User: The target is L-rhamnose mutarotase from Micromonas pusilla.

Target sequence: MDRVRDARSRPASMVKTYVQTVCLREGTEDEYRAYHADCWPAVVKSLAEVGIRELDIYLTPGAGDALSRLVMVMKTTDAFDPAVDFPRHASSSPVVAEWEARMKAFQTPAPEAKQDAWWSPMEQVFDLSAQLASAGARAGYKVPEG

Starting minibinder: GEEELKRKIRQLRRQIFEVAARLNIHQMAYVAFGQNSPELSRLIREDQAEIDRLDAEHSKYRAQLAAVRAASGQPPPSVEDERD

Predicted complex (target, then binder):
């Protein structure tokens, strides 16, 4: 885990959002799915304990020379700091450290990753709630509840 | 033969996991030092390169095993063939 500075830190909610991406090595897709279908309880507990409220991982299969791609969407408490809390999670027990090491064996940085980075942050380029509020101000309708 | 190929594949898988564990340790240390350590940056790059090399070799032996099994009418190798 390298850089998580692009999270939107000021939504109306008290939840911070981080979106990151990494690739899977060729031939590891099914094993990666199997690991996450039944994630080790110590790992799940540790993620929650460090302030991660939601963590969803999406996979798009590779095609041709393109590797399969993972996108992680994480929602955290306001107190969460990736530079502090991911290391705390990763070192919380030998079981969690083993899990993270296995994930590193399946993953490889995306082609666009900065040197020495693993997961790469993704920029948010559209916010429907913000757009609905702007459109509502012009058109006189309420912003839908999420 | 087939059993020797399976042994090599399992060995390479173990080596990949060992280097991945080293990489994880180096990455955690790199973050802890504010991402300012040229020595840790170098170690991360070396670990990544070693994993890439081992992965390429692992793929080579998997392809050889698949060829051997196809020649004898057997199904291609599975993930279970690689587990310790």

Reply: Every structure and binding effect discussed here is a computed prediction, not a measurement.

User: The binder's A20 rests against the target's K104 and A105, and its L23 against K104 and W118. Is A20→G/L23→R predicted to gain affinity?

Reply: No, predicted affinity falls, and the binder has no reliable placement on the target. Glycine may loosen the helix, and arginine may be repelled by the target's K104, but the two effects can't be separated. The starting design remains the baseline.

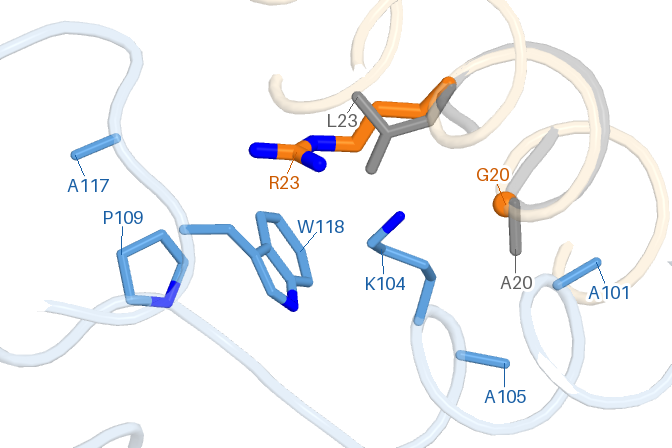
A20→G/L23→R laid onto the earlier pose near the target's K104, A105 and W118, with old side chains gray, new ones orange and target residues blue. Dashes in these pictures mark polar contacts in a single prediction; the text goes by what most predictions agree on, which may be fewer bonds.

User: Would L23→S/I51→M be a step backward? Besides L23's contacts with the target's K104 and W118, this involves I51, which leans on the target's R25.

Reply: Yes, predicted binding worsens, again without a dependable pose. Serine may be too small and polar to cover the tryptophan, though I51→M could also contribute.

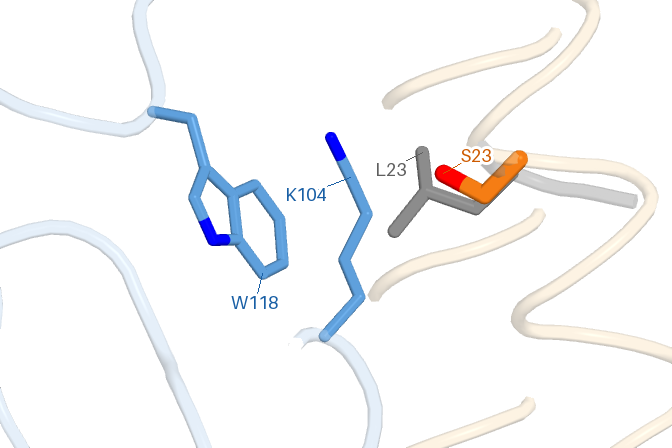
L23→S beside the target's K104 and W118.

User: Neither the binder's Q35, in a loop, nor S59, in helix 2, touches the target steadily. What's the verdict on Q35→N/S59→I?

Reply: Favorable: stronger predicted binding, so this becomes the baseline. N35 makes no lasting contact, but I59 reaches the target's E26. The binder's D55 also gains a salt bridge to R25, and its F17 shifts from A105 to A101. Isoleucine plausibly extends the interface by covering glutamate's carbon stem, though neither edit is tested alone.

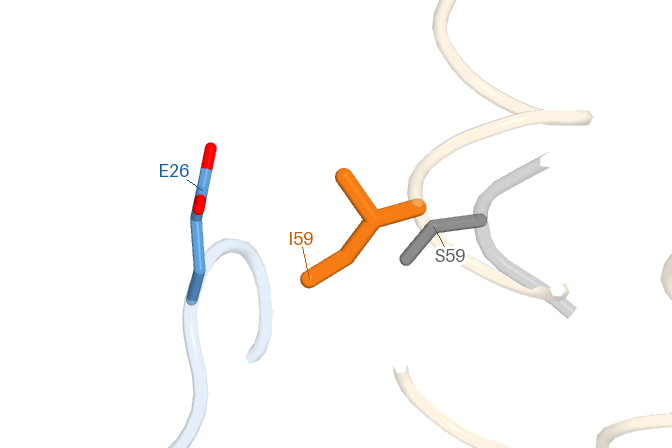
S59→I beside the target's E26.

User: The binder's I25, in helix 1, and H58, in helix 2, also lack steady target contacts. Is I25→Q/H58→I an improvement over the baseline?

Reply: Yes, a predicted improvement, and both edits carry forward. Neither new residue engages the target. Elsewhere, the binder's F17 trades A101 for A105 and F106, its N24 meets E100, and its Q27 stops lying against K104. The helices may settle differently, but any effect appears indirect.

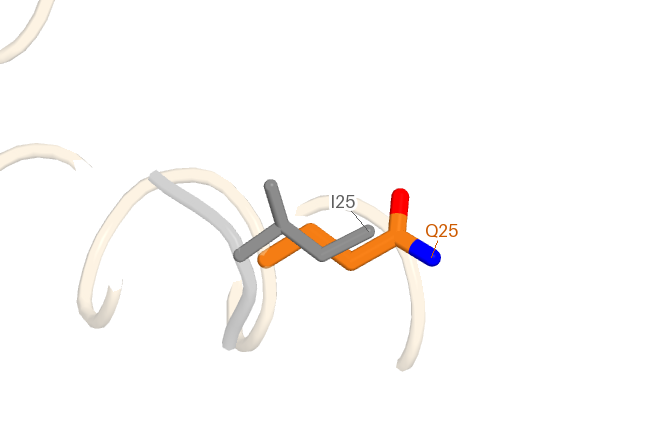
I25→Q, with no target residue close enough to be drawn.

User: The binder's F17 now nestles against the target's R102, A105 and F106. Could F17→V give a tighter hold?

Reply: No, the predicted hold is much looser. Valine only grazes the target's E98, A101, R102 and A105, and neighboring contacts rearrange. It probably lacks the reach and broad nonpolar face with which phenylalanine fills this patch.

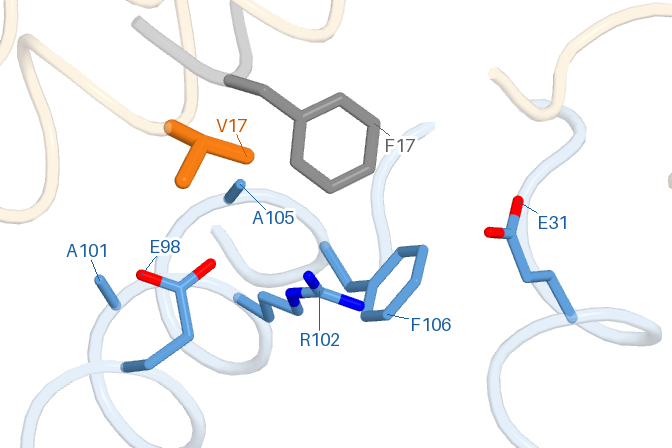
F17→V among the target's E98, A101, R102, A105 and F106.

User: In helix 2, I51 lies against the target's R25, and R62 hydrogen-bonds to the backbone of the target's E26. Is I51→F/R62→H a gain-of-affinity change?

Reply: No, predicted affinity drops sharply, and no trustworthy pose emerges. Phenylalanine could crowd the space beside R25, and histidine may be too short for the backbone bond. Either or both could be responsible.

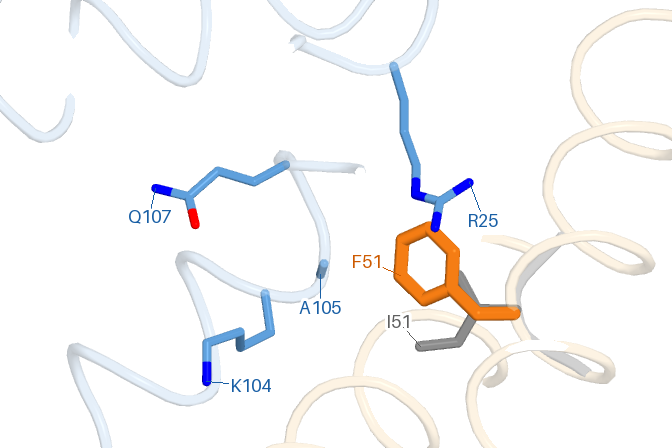
I51→F laid onto the earlier pose near the target's R25, K104, A105 and Q107.

User: The binder's A21, in helix 1, just brushes the target's A101. Would A21→P be a step backward?

Reply: Yes, predicted binding worsens greatly. Proline sits more fully against A101, and the binder's Q27 and Y30 add contacts with K104 and D116, so the contacts don't explain the loss. Proline lacks the backbone NH that a helix needs, and it probably strains this heavily engaged one.

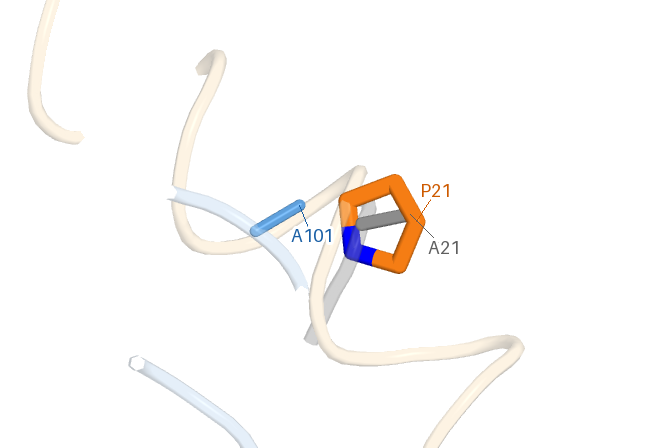
A21→P beside the target's A101.

User: What's the verdict on A20→D/D55→N? A20 sits against the target's K104 and A105, while D55 lies along the target's R25 and forms a salt bridge with it.

Reply: Unfavorable: far weaker predicted binding, with the placement left uncertain. Aspartate would push a charge into a snug spot suited to a methyl group, and asparagine gives up the charge facing R25. Both are plausible costs.

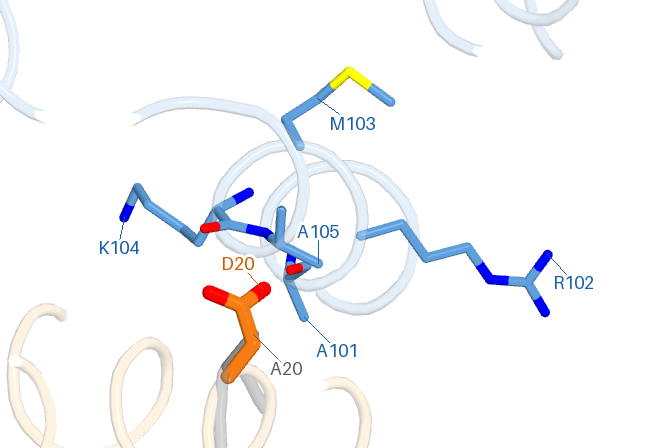
A20→D laid onto the earlier pose near the target's A101, R102, K104 and A105.

User: Is A21→K/M28→R an improvement over the baseline? A21 skims the target's A101, and M28, further along helix 1, touches the target's A90.

Reply: No, it's predicted to be a large step backward. K21 still only skims A101, and R28 lies against S91. The binder's F17 slips from A105 and F106 to A101, and its N24 loses E100. The long, charged side chains may unseat the helix, though neither can be singled out.

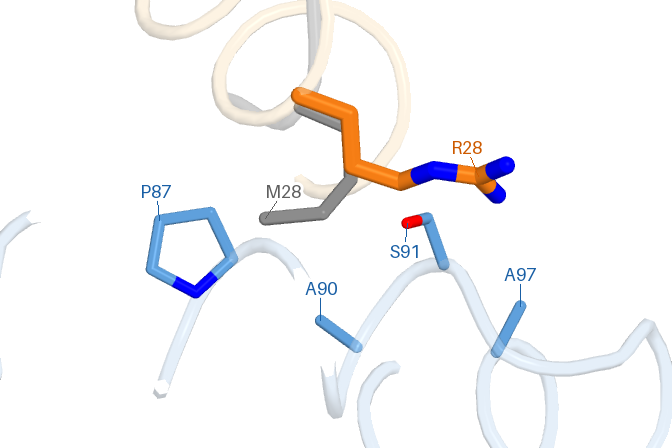
M28→R near the target's P87, A90, S91 and A97.

User: The binder's D52 and D55 both form salt bridges with the target's R25. Could D52→E/D55→L tighten the hold?

Reply: No, the modelled hold is looser, and the binder docks differently. E52 has no steady partner, while L55 lands on the target's A101 and R102. Disrupting the aspartate pair probably removes an anchor that helps orient helix 2.

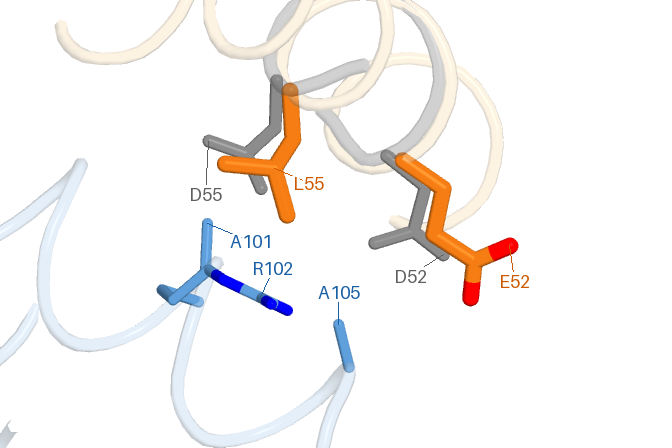
D52→E/D55→L near the target's A101, R102 and A105, with the old binder laid onto the new pose.

User: Is F17→V/I59→M a gain-of-affinity combination? F17 covers the target's R102, A105 and F106, and I59 meets the target's E26.

Reply: No, it greatly reduces predicted affinity. M59 keeps the E26 contact, but V17 retains only R102, and the binder's N24 and V31 lose packing. Since F17→V alone has a similarly large cost, the missing ring is the likely cause.

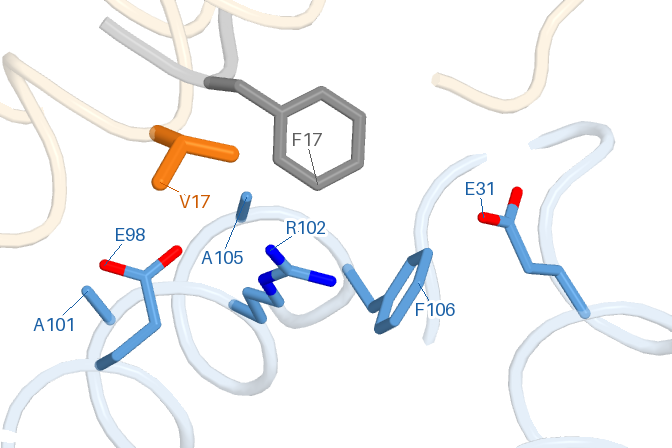
F17→V near the target's R102, A105 and F106.

User: The binder's N24 hydrogen-bonds to the target's K104 and the backbone of A97, and touches E100 and A101. Its R45 forms a salt bridge with the target's D116. Would N24→V/R45→Y be a step backward?

Reply: Yes, computed binding worsens. V24 fits against E100, A101 and K104 but has no side-chain group for hydrogen bonding, and Y45 finds no steady partner. The binder's F17 also leaves A105 and F106, and I59 leaves E26. Nonpolar contact apparently can't replace the polar links lost at these positions.

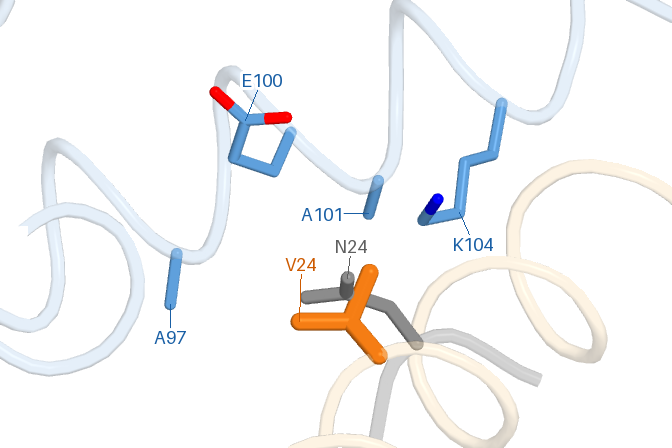
N24→V among the target's A97, E100, A101 and K104.

User: R83, in the binder's tail, rests against the target's E31. What's the verdict on R83→L?

Reply: Indifferent: no real change in predicted binding, so the baseline keeps R83. Leucine makes no lasting contact, which suggests that this peripheral, probably mobile interaction contributes little.

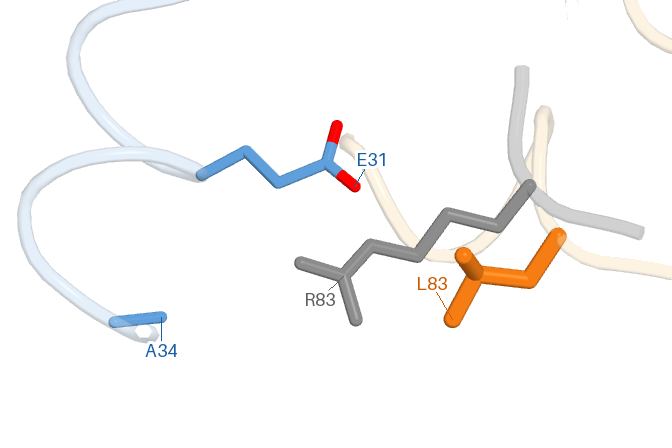
R83→L near the target's E31 and A34.

User: Is D52→E on its own an improvement over the baseline, where D52 pairs with the target's R25?

Reply: No, it's a predicted step backward. E52 keeps that salt bridge and adds a hydrogen bond to the target's T108, but the binder's D55 loses its own bridge to R25. The longer side chain probably upsets the geometry that lets both acids share the arginine.

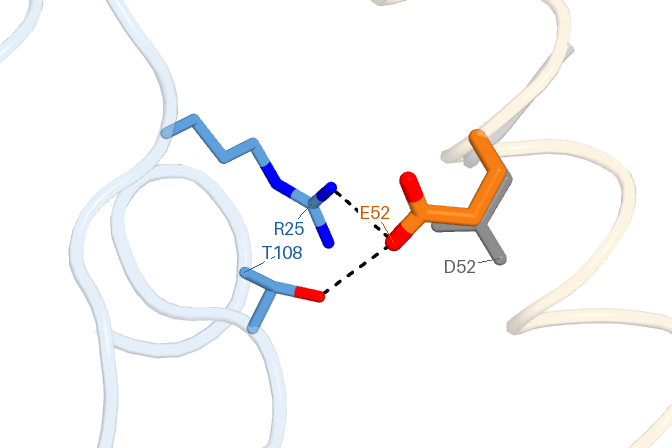
D52→E beside the target's R25 and T108.

User: The binder's Q27 hydrogen-bonds to the target's K104, and D55 pairs with the target's R25. Could Q27→E/D55→M give a tighter hold?

Reply: No, the expected hold is looser. E27 lies against K104 and forms a salt bridge with it, while M55 leaves R25 for T28. The binder's N24 loses its hydrogen bond to K104, and A20 loses contact with that lysine. New hydrogen bonds from the binder's Y30 and R62 apparently don't make up for the disruption around K104 and R25.

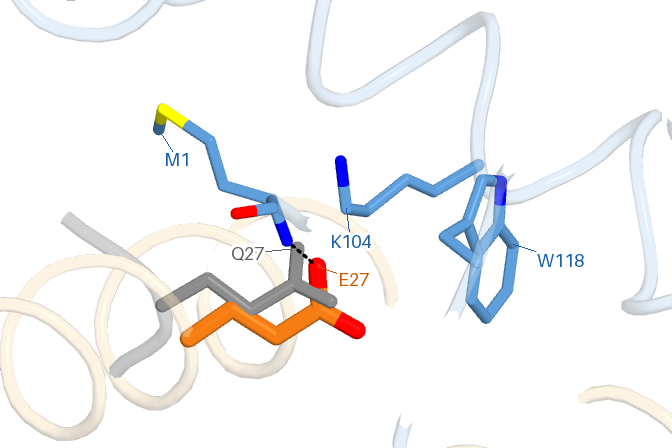
Q27→E near the target's M1, K104 and W118.

User: Is F17→H, at the position facing the target's R102, A105 and F106, a gain-of-affinity substitution?

Reply: No, it lowers predicted affinity, though less than valine does. H17 touches R102 and hydrogen-bonds to the target's E98, but no longer covers A105 or F106. A smaller, polar ring seems only a partial substitute for phenylalanine.

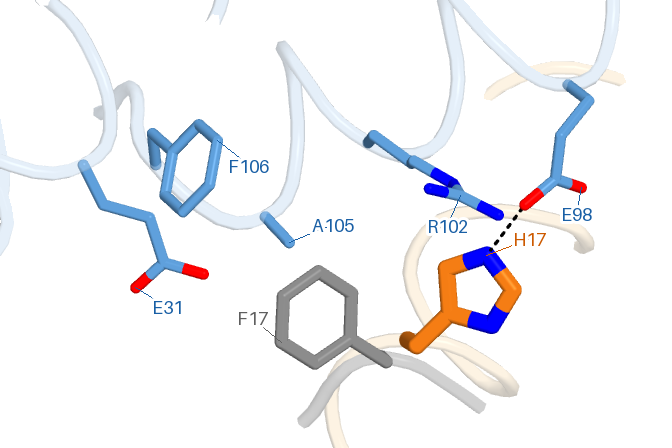
F17→H among the target's E98, R102, A105 and F106.

User: Would I51→L be a step backward, with I51 lying against the target's R25?

Reply: No, it's a predicted step forward and becomes the baseline. L51 only lightly touches the target's R25 and K104, while the binder's M28 loses A90 and its R62 loses the bond to E26. The contacts therefore don't account for the gain. Leucine favors helices more than isoleucine does and may steady helix 2 without adding bulk.

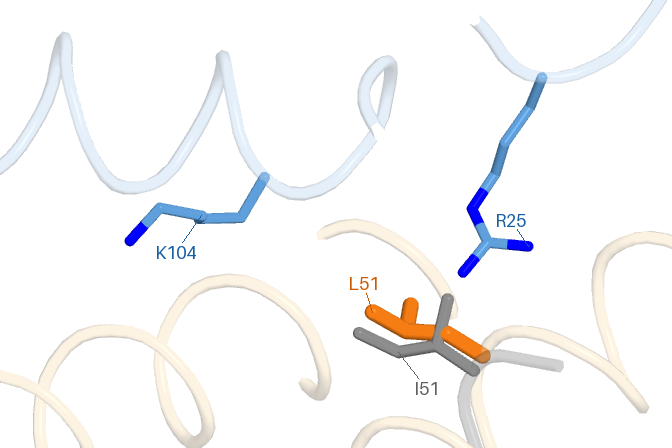
I51→L near the target's R25 and K104.

User: On this baseline, Q27 still hydrogen-bonds to the target's K104. What's the verdict on Q27→E alone?

Reply: Unfavorable: much weaker predicted binding. E27 again lies against K104 and forms a salt bridge, and the binder's N24 again loses its hydrogen bond to that lysine. Glutamate may draw K104 away from N24, so an attractive charge pair comes at the expense of a better arrangement.

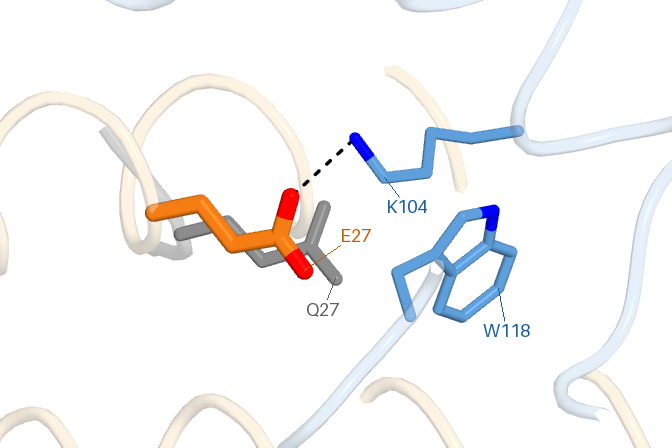
Q27→E beside the target's K104 and W118.

User: Which design is best overall, and what does this target want from a binder?

Reply: The best carries I25→Q/Q35→N/I51→L/H58→I/S59→I. It is predicted to bind far better than the start, with a confidently modelled interface.

Final sequence: GEEELKRKIRQLRRQIFEVAARLNQHQMAYVAFGNNSPELSRLIREDQAELDRLDAEIIKYRAQLAAVRAASGQPPPSVEDERD

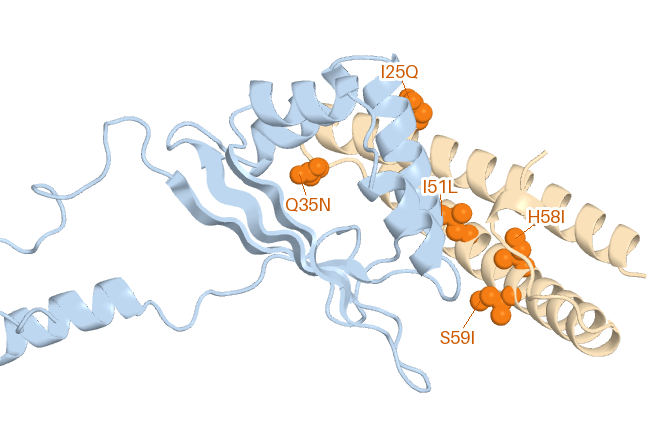
The whole final complex, with the target pale blue, the binder pale orange and side chains that differ from the start as orange spheres.

In helix 1, the predictions favor a large nonpolar ring at 17 against the target's R102, A105 and F106, and neutral amides at 24 and 27 sharing the target's K104. Edits made in pairs also suggest keeping alanine at 20, leucine at 23 against the target's W118, and methionine at 28.

In helix 2, they favor short acids at 52 and 55 around the target's R25, leucine at 51 and, less certainly, isoleucine at 59 against the target's E26. The best design also keeps the binder's R13 paired with E31, and its S41 and R45 with D116, though none of these is tested alone. The binder's R83 appears dispensable.

The predictions disfavor proline at 21, a smaller or polar residue at 17, and glutamate at 27 or 52. A new salt bridge or hydrogen bond is a poor trade here when it disturbs the partners already gathered around the target's K104 or R25.